The target is a GreA/GreB transcription elongation factor C-terminal domain-containing protein from Candidatus Saccharibacteria.

Target sequence: MSNNAKIYLSKQGMKELKKKISALENNQKKYEAQLRKGEMRDDSLARSEVVARIEGLRADIAEKKFQLENAKVLPASHGTRIKVALGSFVELIDRATGRMMRYQVVESIEADPSEGKISAESPLGRSLIGRKVDEDVSWTAGLNSMQMQLVRIG

Starting minibinder sequence: MSEEEIERILERVARKLGLNPDVLKFLYFHLMSEKDQELFARFGASVLRNEEFYEEAKEILKKYVDDVFEGVDPEEAVAKFKKRVEELLKKMKQ

A model of the two together, with the target as the first chain:
């Protein structure tokens, strides 16, 4: 009966999704106006590329609107949640090797990655904030990616 | 050199320099080419034998780690790291 594309978003996540949809709609309008004006009338390949781009935008917009319509708004944070936050100690397991990694998530001014204190604003820190035990965490550095599981929040 | 031997070197280096051993293992196993790994292993072994260079070695490693975790291009970060490691290794021979 219901679709299986439920997503959970904060109020801010809902707002950002709406902004993405608006940006895509503006891009679609731009390309449609380009075709209407006939700027590529003598270039069938260029017109074909613009038409394909419009169709891709329409599909992306439809997908995002569907997500918006089926999104569940997370309750406002108000109580104790077992989620990574500033000050949290985290333990991660690298899924490929089984190696344990231990970090503390801290404010940028306190960051010292070489001692395991990771800024909440760093790429890894951003991917950790808000995560719960047993959730996956991925981190990419250049061409290398690492899949980890959050196994403890202290 | 076996994986176990490398891990022991990395753990000893981290312990002697006051660094996180999980961070050093991450750099070695996930971010370095085989050639870079060989240089890093030689650097670690040399550092362990040369206590007077611990502070300089720590600064070199700390800068590399900081760059990686702050999102600096890994190829740029490792190139700067390698240059400083080679310079320090030359000092250690004297």
């Amino acid at each position: 009966m219901s679709n299986n594309a439920k997503i959970y978003l904060s109020k801010q996540g809902m707002k950002e999704l709406k902004k993405k949809i608006s940006a895509l709609e503006n891009n679609q309008k731009k390309y449609e106006a380009q075709l209407r004006k006939g700027e590529m009338r003598d270039d069938s390949l260029a017109r074909s590329e613009v038409v394909a781009r419009i169709e891709g935008l329409r599909a992306d917009i439809a997908e995002k609107k569907f997500q918006l319509e089926n999104a569940k708004v997370l309750p406002a944070s108000h109580g104790t949640r077992i989620k990574v936050a500033l000050g949290s100690f985290v333990e991660l397991i690298d899924r490929a090797t089984g190696r344990m990694m231990r970090y503390q998530v801290v404010e940028s001014i306190e960051a010292d990655p070489s001692e395991g204190k990771i800024s909440a604003e760093s790429p890894l820190g951003r991917s950790l904030i808000g995560r719960k035990v047993d959730e996956d965490v991925s981190w990419t550095a250049g061409l290398n990616s690492m899949q980890m599981q959050l196994v403890r929040i202290g | 050199m076996s994986e176990e031997e490398i891990e022991r070197i990395l753990e000893r280096v981290a312990r002697k320099l006051g660094l996180n051993p999980d961070v050093l293992k991450f750099l070695y196993f996930h971010l370095m080419s085989e050639k870079d790994q060989e240089l890093f292993a030689r650097f670690g072994a040399s550092v362990l034998r040369n206590e007077e260079f611990y502070e300089e070695a720590k600064e070199i490693l700390k800068k590399y780690v900081d760059d990686v975790f702050e999102g600096v291009d890994p190829e740029e970060a490792v190139a700067k790291f390698k240059k400083r490691v080679e310079e320090l290794l030359k000092k250690m021979k004297q």

Every structure and effect described here comes from computational prediction, not measurement.

The first trial makes the edit E70K in the binder's fourth helix. The starting design has no reliable placement on the target, so E70 has no assignable partners. For binding to the target, E70K is predicted to be detrimental. The placement remains uncertain, leaving no contacts to explain the result, and the starting design stays as the parent sequence, the best so far.

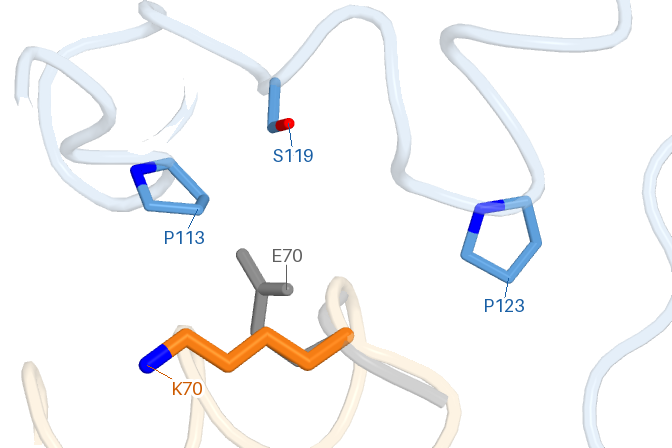
E70K near target P113, S119 and P123, with the old side chain in gray, the new one in orange and target residues in blue. Each close-up shows one of several predicted models, with close polar atoms joined by dashes; some don't hold up in repeat predictions, and the text doesn't count them.

The second trial, F69N, replaces the neighboring aromatic residue, whose partners are likewise unknown. Relative to the parent sequence, F69N is likely detrimental to binding. The binder still finds no definite position, so any cost of losing the hydrophobic ring cannot be traced to a contact. The edit is dropped.

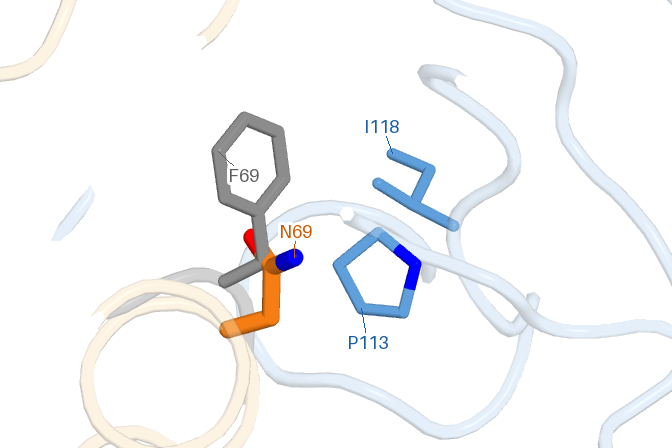
F69N with target P113 and I118, the old binder overlaid on the new pose.

The third trial, V23T, swaps a methyl group for a hydroxyl in the second helix, where V23 also has no assignable contacts. In this mutant, predicted target binding is enhanced. The binder now settles into place, with T23 hydrogen bonding to target Y103 and the backbone of target P113. Threonine keeps the branched shape of valine while supplying a partner for these polar groups, which probably helps fix the orientation. V23T enters the parent sequence.

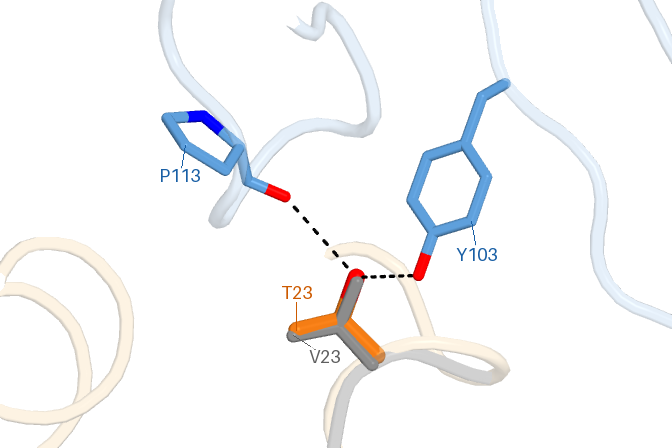
V23T with target Y103 and P113.

The fourth trial, N20H, alters the loop before the second helix. N20 hydrogen bonds to the backbone of target R102, pairs backbone to backbone with S114, and rests against E115 and G116. The change is predicted to be about neutral for binding. H20 retains these interactions and also touches target Y103, while binder L19 loses contact with target S114. Histidine appears able to take over the polar role of asparagine without a net gain, and N20 stays.

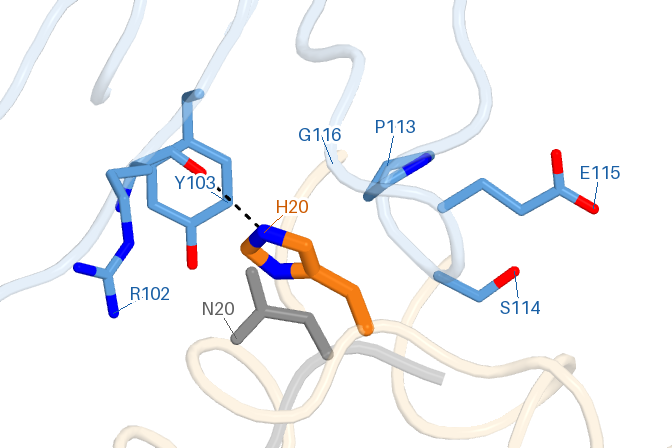
N20H with target R102, Y103, P113, S114, E115 and G116.

The fifth trial makes F69A. In the present parent sequence, F69 nestles among target Y103, P113, I118 and W139. Bearing this substitution, the binder is predicted to bind far less strongly, and its placement becomes uncertain. A methyl group probably leaves this largely hydrophobic patch unfilled. The small, polar asparagine tried earlier is consistent with the same need for a large nonpolar side chain, and F69 is retained.

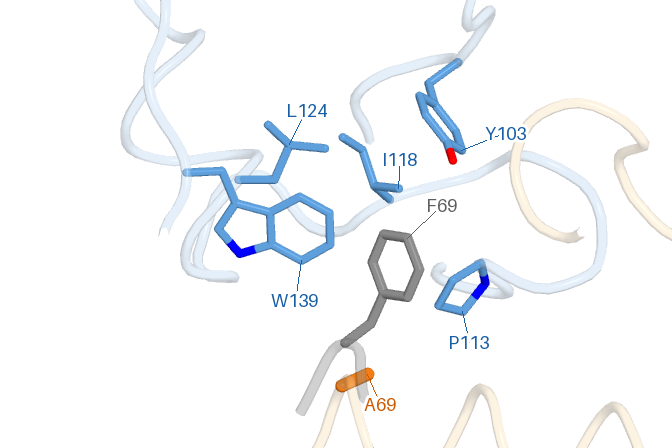
F69A with target Y103, P113, I118, L124 and W139, the variant overlaid on the earlier design's pose.

The sixth trial, G44L, falls in the third helix, where G44 has no persistent contact with the target. Under G44L, the predicted affinity moves upward. L44 makes no lasting contact either, although the backbone of binder H30 gains a hydrogen bond to target N144. The effect seems indirect: leucine favors a helix more than glycine does and may steady the binder's fold. G44L is carried forward.

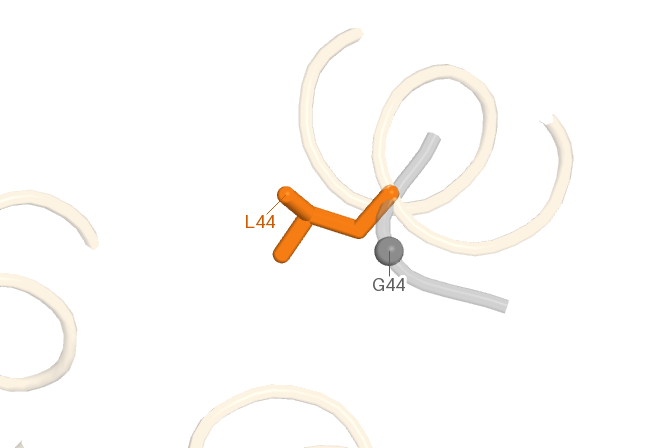
G44L, with no target residue near enough to be drawn.

The seventh trial combines N20F and K62R. N20 holds the backbones of target R102 and S114, while K62, in the fourth helix, forms a salt bridge with target D112. For binding to the target, the pair is predicted to be strongly detrimental, and no dependable arrangement remains. Unlike asparagine or histidine, phenylalanine has no side-chain group for conventional hydrogen bonding, whereas arginine preserves the charge of lysine. N20F is thus the likelier cause, though the trial cannot separate the two. Neither is kept.

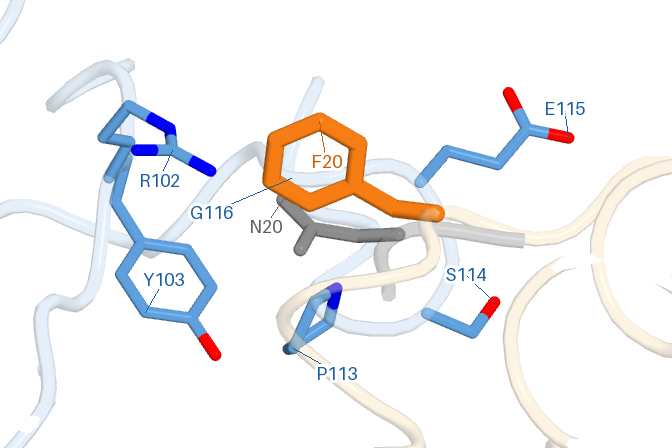
N20F with target R102, Y103, P113, S114, E115 and G116.

The eighth trial makes H30L in the second helix. H30 hydrogen bonds to target D94, bonds to N144 through its backbone, and lies against M146. Relative to the parent sequence, H30L is likely very detrimental to binding. The model no longer places the binder with confidence. Leucine could suit the methionine but cannot donate a hydrogen bond to D94, suggesting that hydrophobic bulk alone is insufficient here. The edit is discarded.

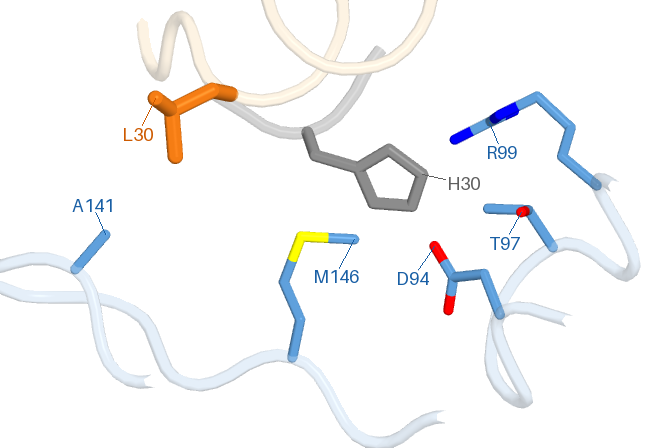
H30L with target D94, T97, R99, A141 and M146.

The ninth trial, D22E, lengthens an acidic side chain in the second helix. D22 touches target M101 and engages R102 through both a salt bridge and a hydrogen bond to its backbone. In this mutant, predicted binding is greatly diminished, and the binder's position becomes unclear. Since the charge is unchanged, the extra methylene probably prevents the carboxylate from making both interactions at once. D22 stays.

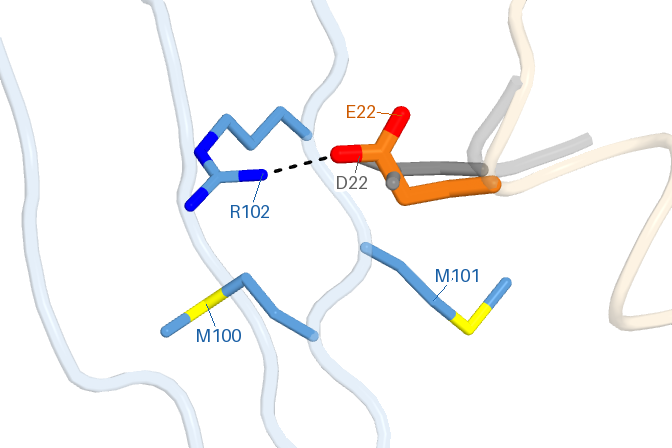
D22E with target M100, M101 and R102.

The tenth trial, D22S, gives the same partner of target M101 and R102 a small hydroxyl side chain. The change is predicted to hurt binding severely, again leaving no reliable complex. Serine can hydrogen bond but cannot form a salt bridge. Together, the two substitutions suggest that the site needs both the charge and the short reach of aspartate. The parent sequence is unchanged.

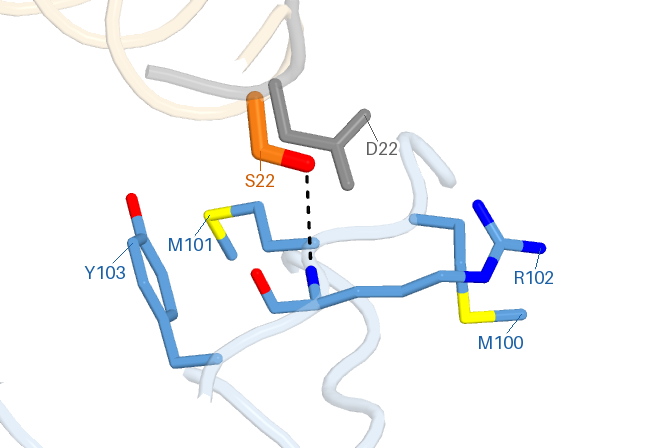
D22S with target M100, M101, R102 and Y103.

The eleventh trial makes L19H at a loop residue that leans on target S114. Bearing this substitution, the binder is expected to bind less strongly. H19 still meets S114, and binder L31 gains contact with target N144, but binder T23 loses its hydrogen bond to the target P113 backbone. The flat, polar ring may shift the loop enough to disturb that nearby anchor. L19 is retained.

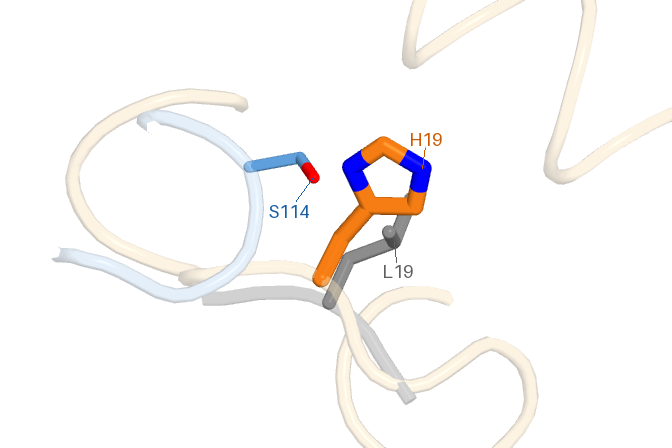
L19H with target S114.

The twelfth trial, E3K, reverses a charge in the first helix, where E3 forms a salt bridge with target R99. Under E3K, the predicted affinity moves sharply downward. K3 puts a positive charge close to that arginine, so attraction probably gives way to repulsion. The edit is dropped.

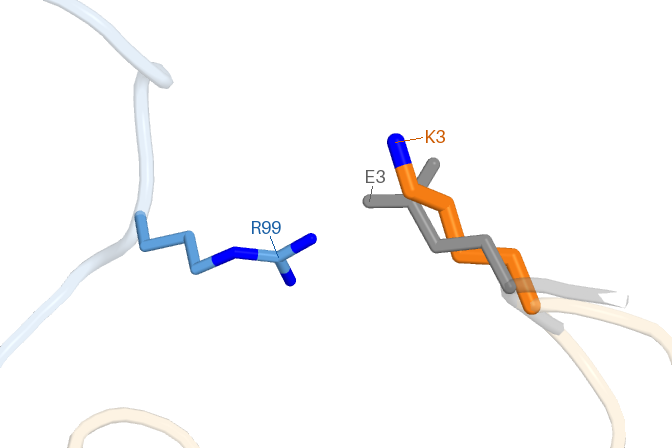
E3K with target R99.

The thirteenth trial combines H30Y and K62R. H30 contacts target D94, N144 and M146, and K62 pairs with target D112. For binding to the target, the combination is predicted to be beneficial. Y30 hydrogen bonds to target D94 and T97 and lies against D94, M146 and M148, though the backbone bond to N144 is gone. R62 only grazes target D112 and S114, and binder F69 loses contact with target W139.

Tyrosine offers both a ring for the methionines and the hydrogen-bond donor that leucine lacks. This is a plausible source of the gain, although neither edit is tested alone. The tolerance of R62 here also adds to the suspicion on N20F in the seventh trial. H30Y and K62R both join the parent sequence.

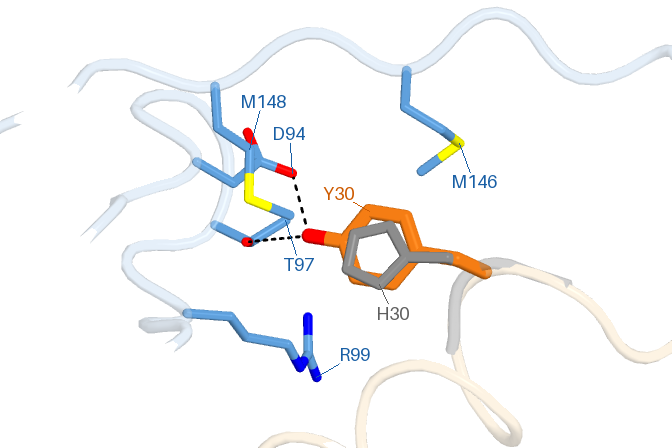
H30Y with target D94, T97, R99, M146 and M148.

The fourteenth trial pairs N20D with D22T. Both original residues hydrogen bond to the backbone of target R102, and D22 also pairs with its charge. Relative to the parent sequence, the pair is likely very detrimental to binding, and the placement becomes unreliable. Threonine, like serine, cannot supply the salt bridge, while D20 gives up a hydrogen-bond donor and brings negative charge near target E115. Either could account for the loss, and neither is kept.

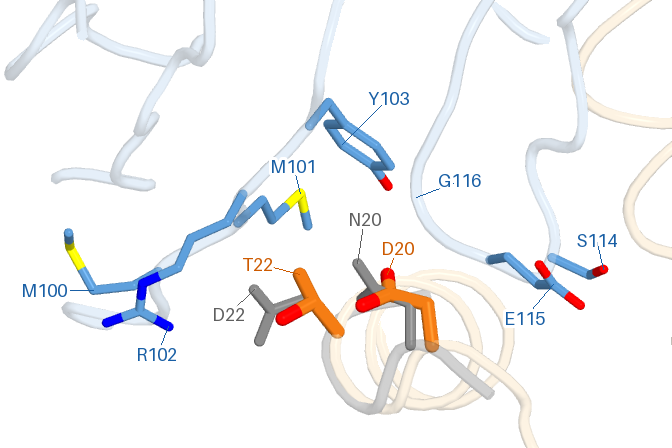
N20D and D22T with target M100, M101, R102, Y103, S114, E115 and G116.

The fifteenth trial combines L31I and V65A. L31, in the second helix, brushes target A141 and N144, while V65, in the fourth, sits against target P113 and S114. In this double mutant, predicted binding is enhanced. I31 keeps its light contacts and just reaches target M146, and A65 keeps both partners. Binder T23 now fits against target P113 and S114, and binder R62 against target D112. The smaller alanine may let this target loop approach more closely, but the credit cannot be divided between the edits. Both are carried forward.

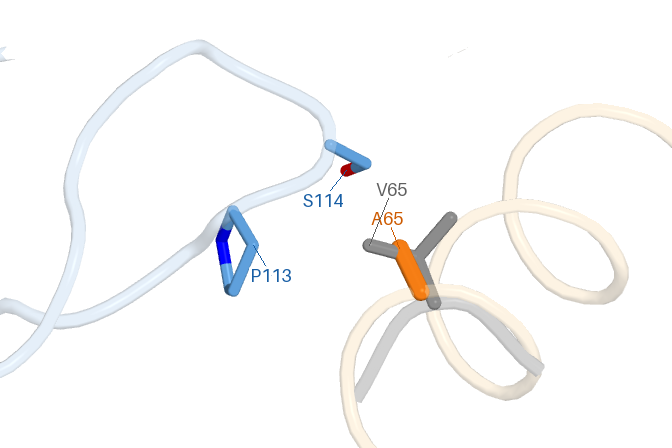
V65A with target P113 and S114.

The sixteenth trial, K58D, reverses a charge in the fourth helix, where K58 forms a salt bridge with target E115. The change is predicted to hurt binding severely. D58 has no lasting target contact, and the binder shifts. Binder N20 trades its original hydrogen bonds for a different one to the target S114 backbone, L19 loses its contact with S114, and F26 picks up target Y103 and L124. The salt bridge probably helps hold the binder's loop in register, so K58 stays.

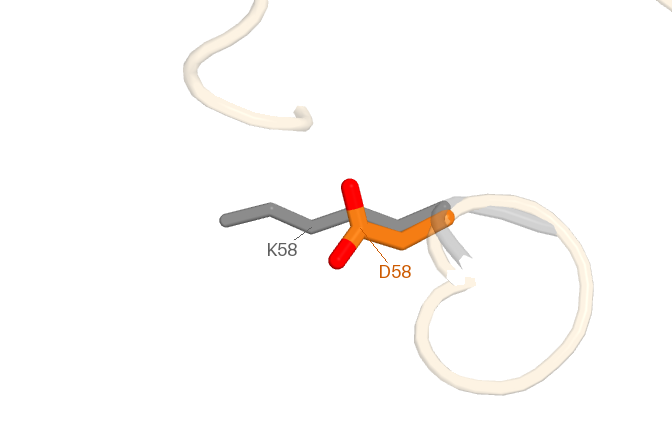
K58D, with the old binder overlaid on the new pose and no target residue near enough to be drawn.

The best design overall comes from the fifteenth trial and carries V23T, H30Y, L31I, G44L, K62R and V65A. It has a confidently modelled interface and is predicted to bind far better than the starting design.

Final sequence: MSEEEIERILERVARKLGLNPDTLKFLYFYIMSEKDQELFARFLASVLRNEEFYEEAKEILRKYADDVFEGVDPEEAVAKFKKRVEELLKKMKQ

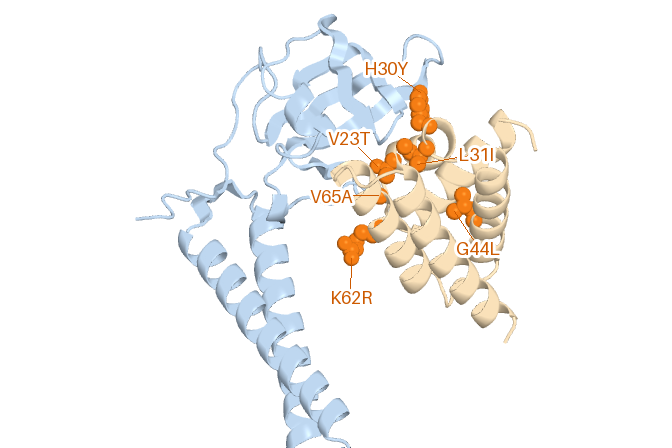
The final complex, with the target in pale blue, the binder in pale orange and side chains that differ from the start as orange spheres.

For this target, the predictions favor closely fitted polar groups beside aromatic anchors. Binder N20, D22 and T23 engage target R102, Y103 and the P113–G116 stretch. Position 20 suits asparagine or histidine, position 22 aspartate, and position 23 a small hydroxyl side chain, with leucine preferred to histidine at 19. Position 69 calls for a large hydrophobic ring against target M101, Y103, P113 and I118. Binder F26, never varied, covers target M101, W139 and M146. Position 30 favors a ring that can also donate a hydrogen bond to target D94.

The predictions also favor complementary charges, with binder E3 and the untested E7 facing target R99, and binder K58 facing target E115. Alanine at 65 fits beside the target loop, and leucine at 44 may support the fold from outside the interface. The changes to avoid are reversing the charge at 3 or 58, lengthening or neutralizing D22, shrinking F69, and removing side-chain hydrogen bonding at 30 or, probably, at 20.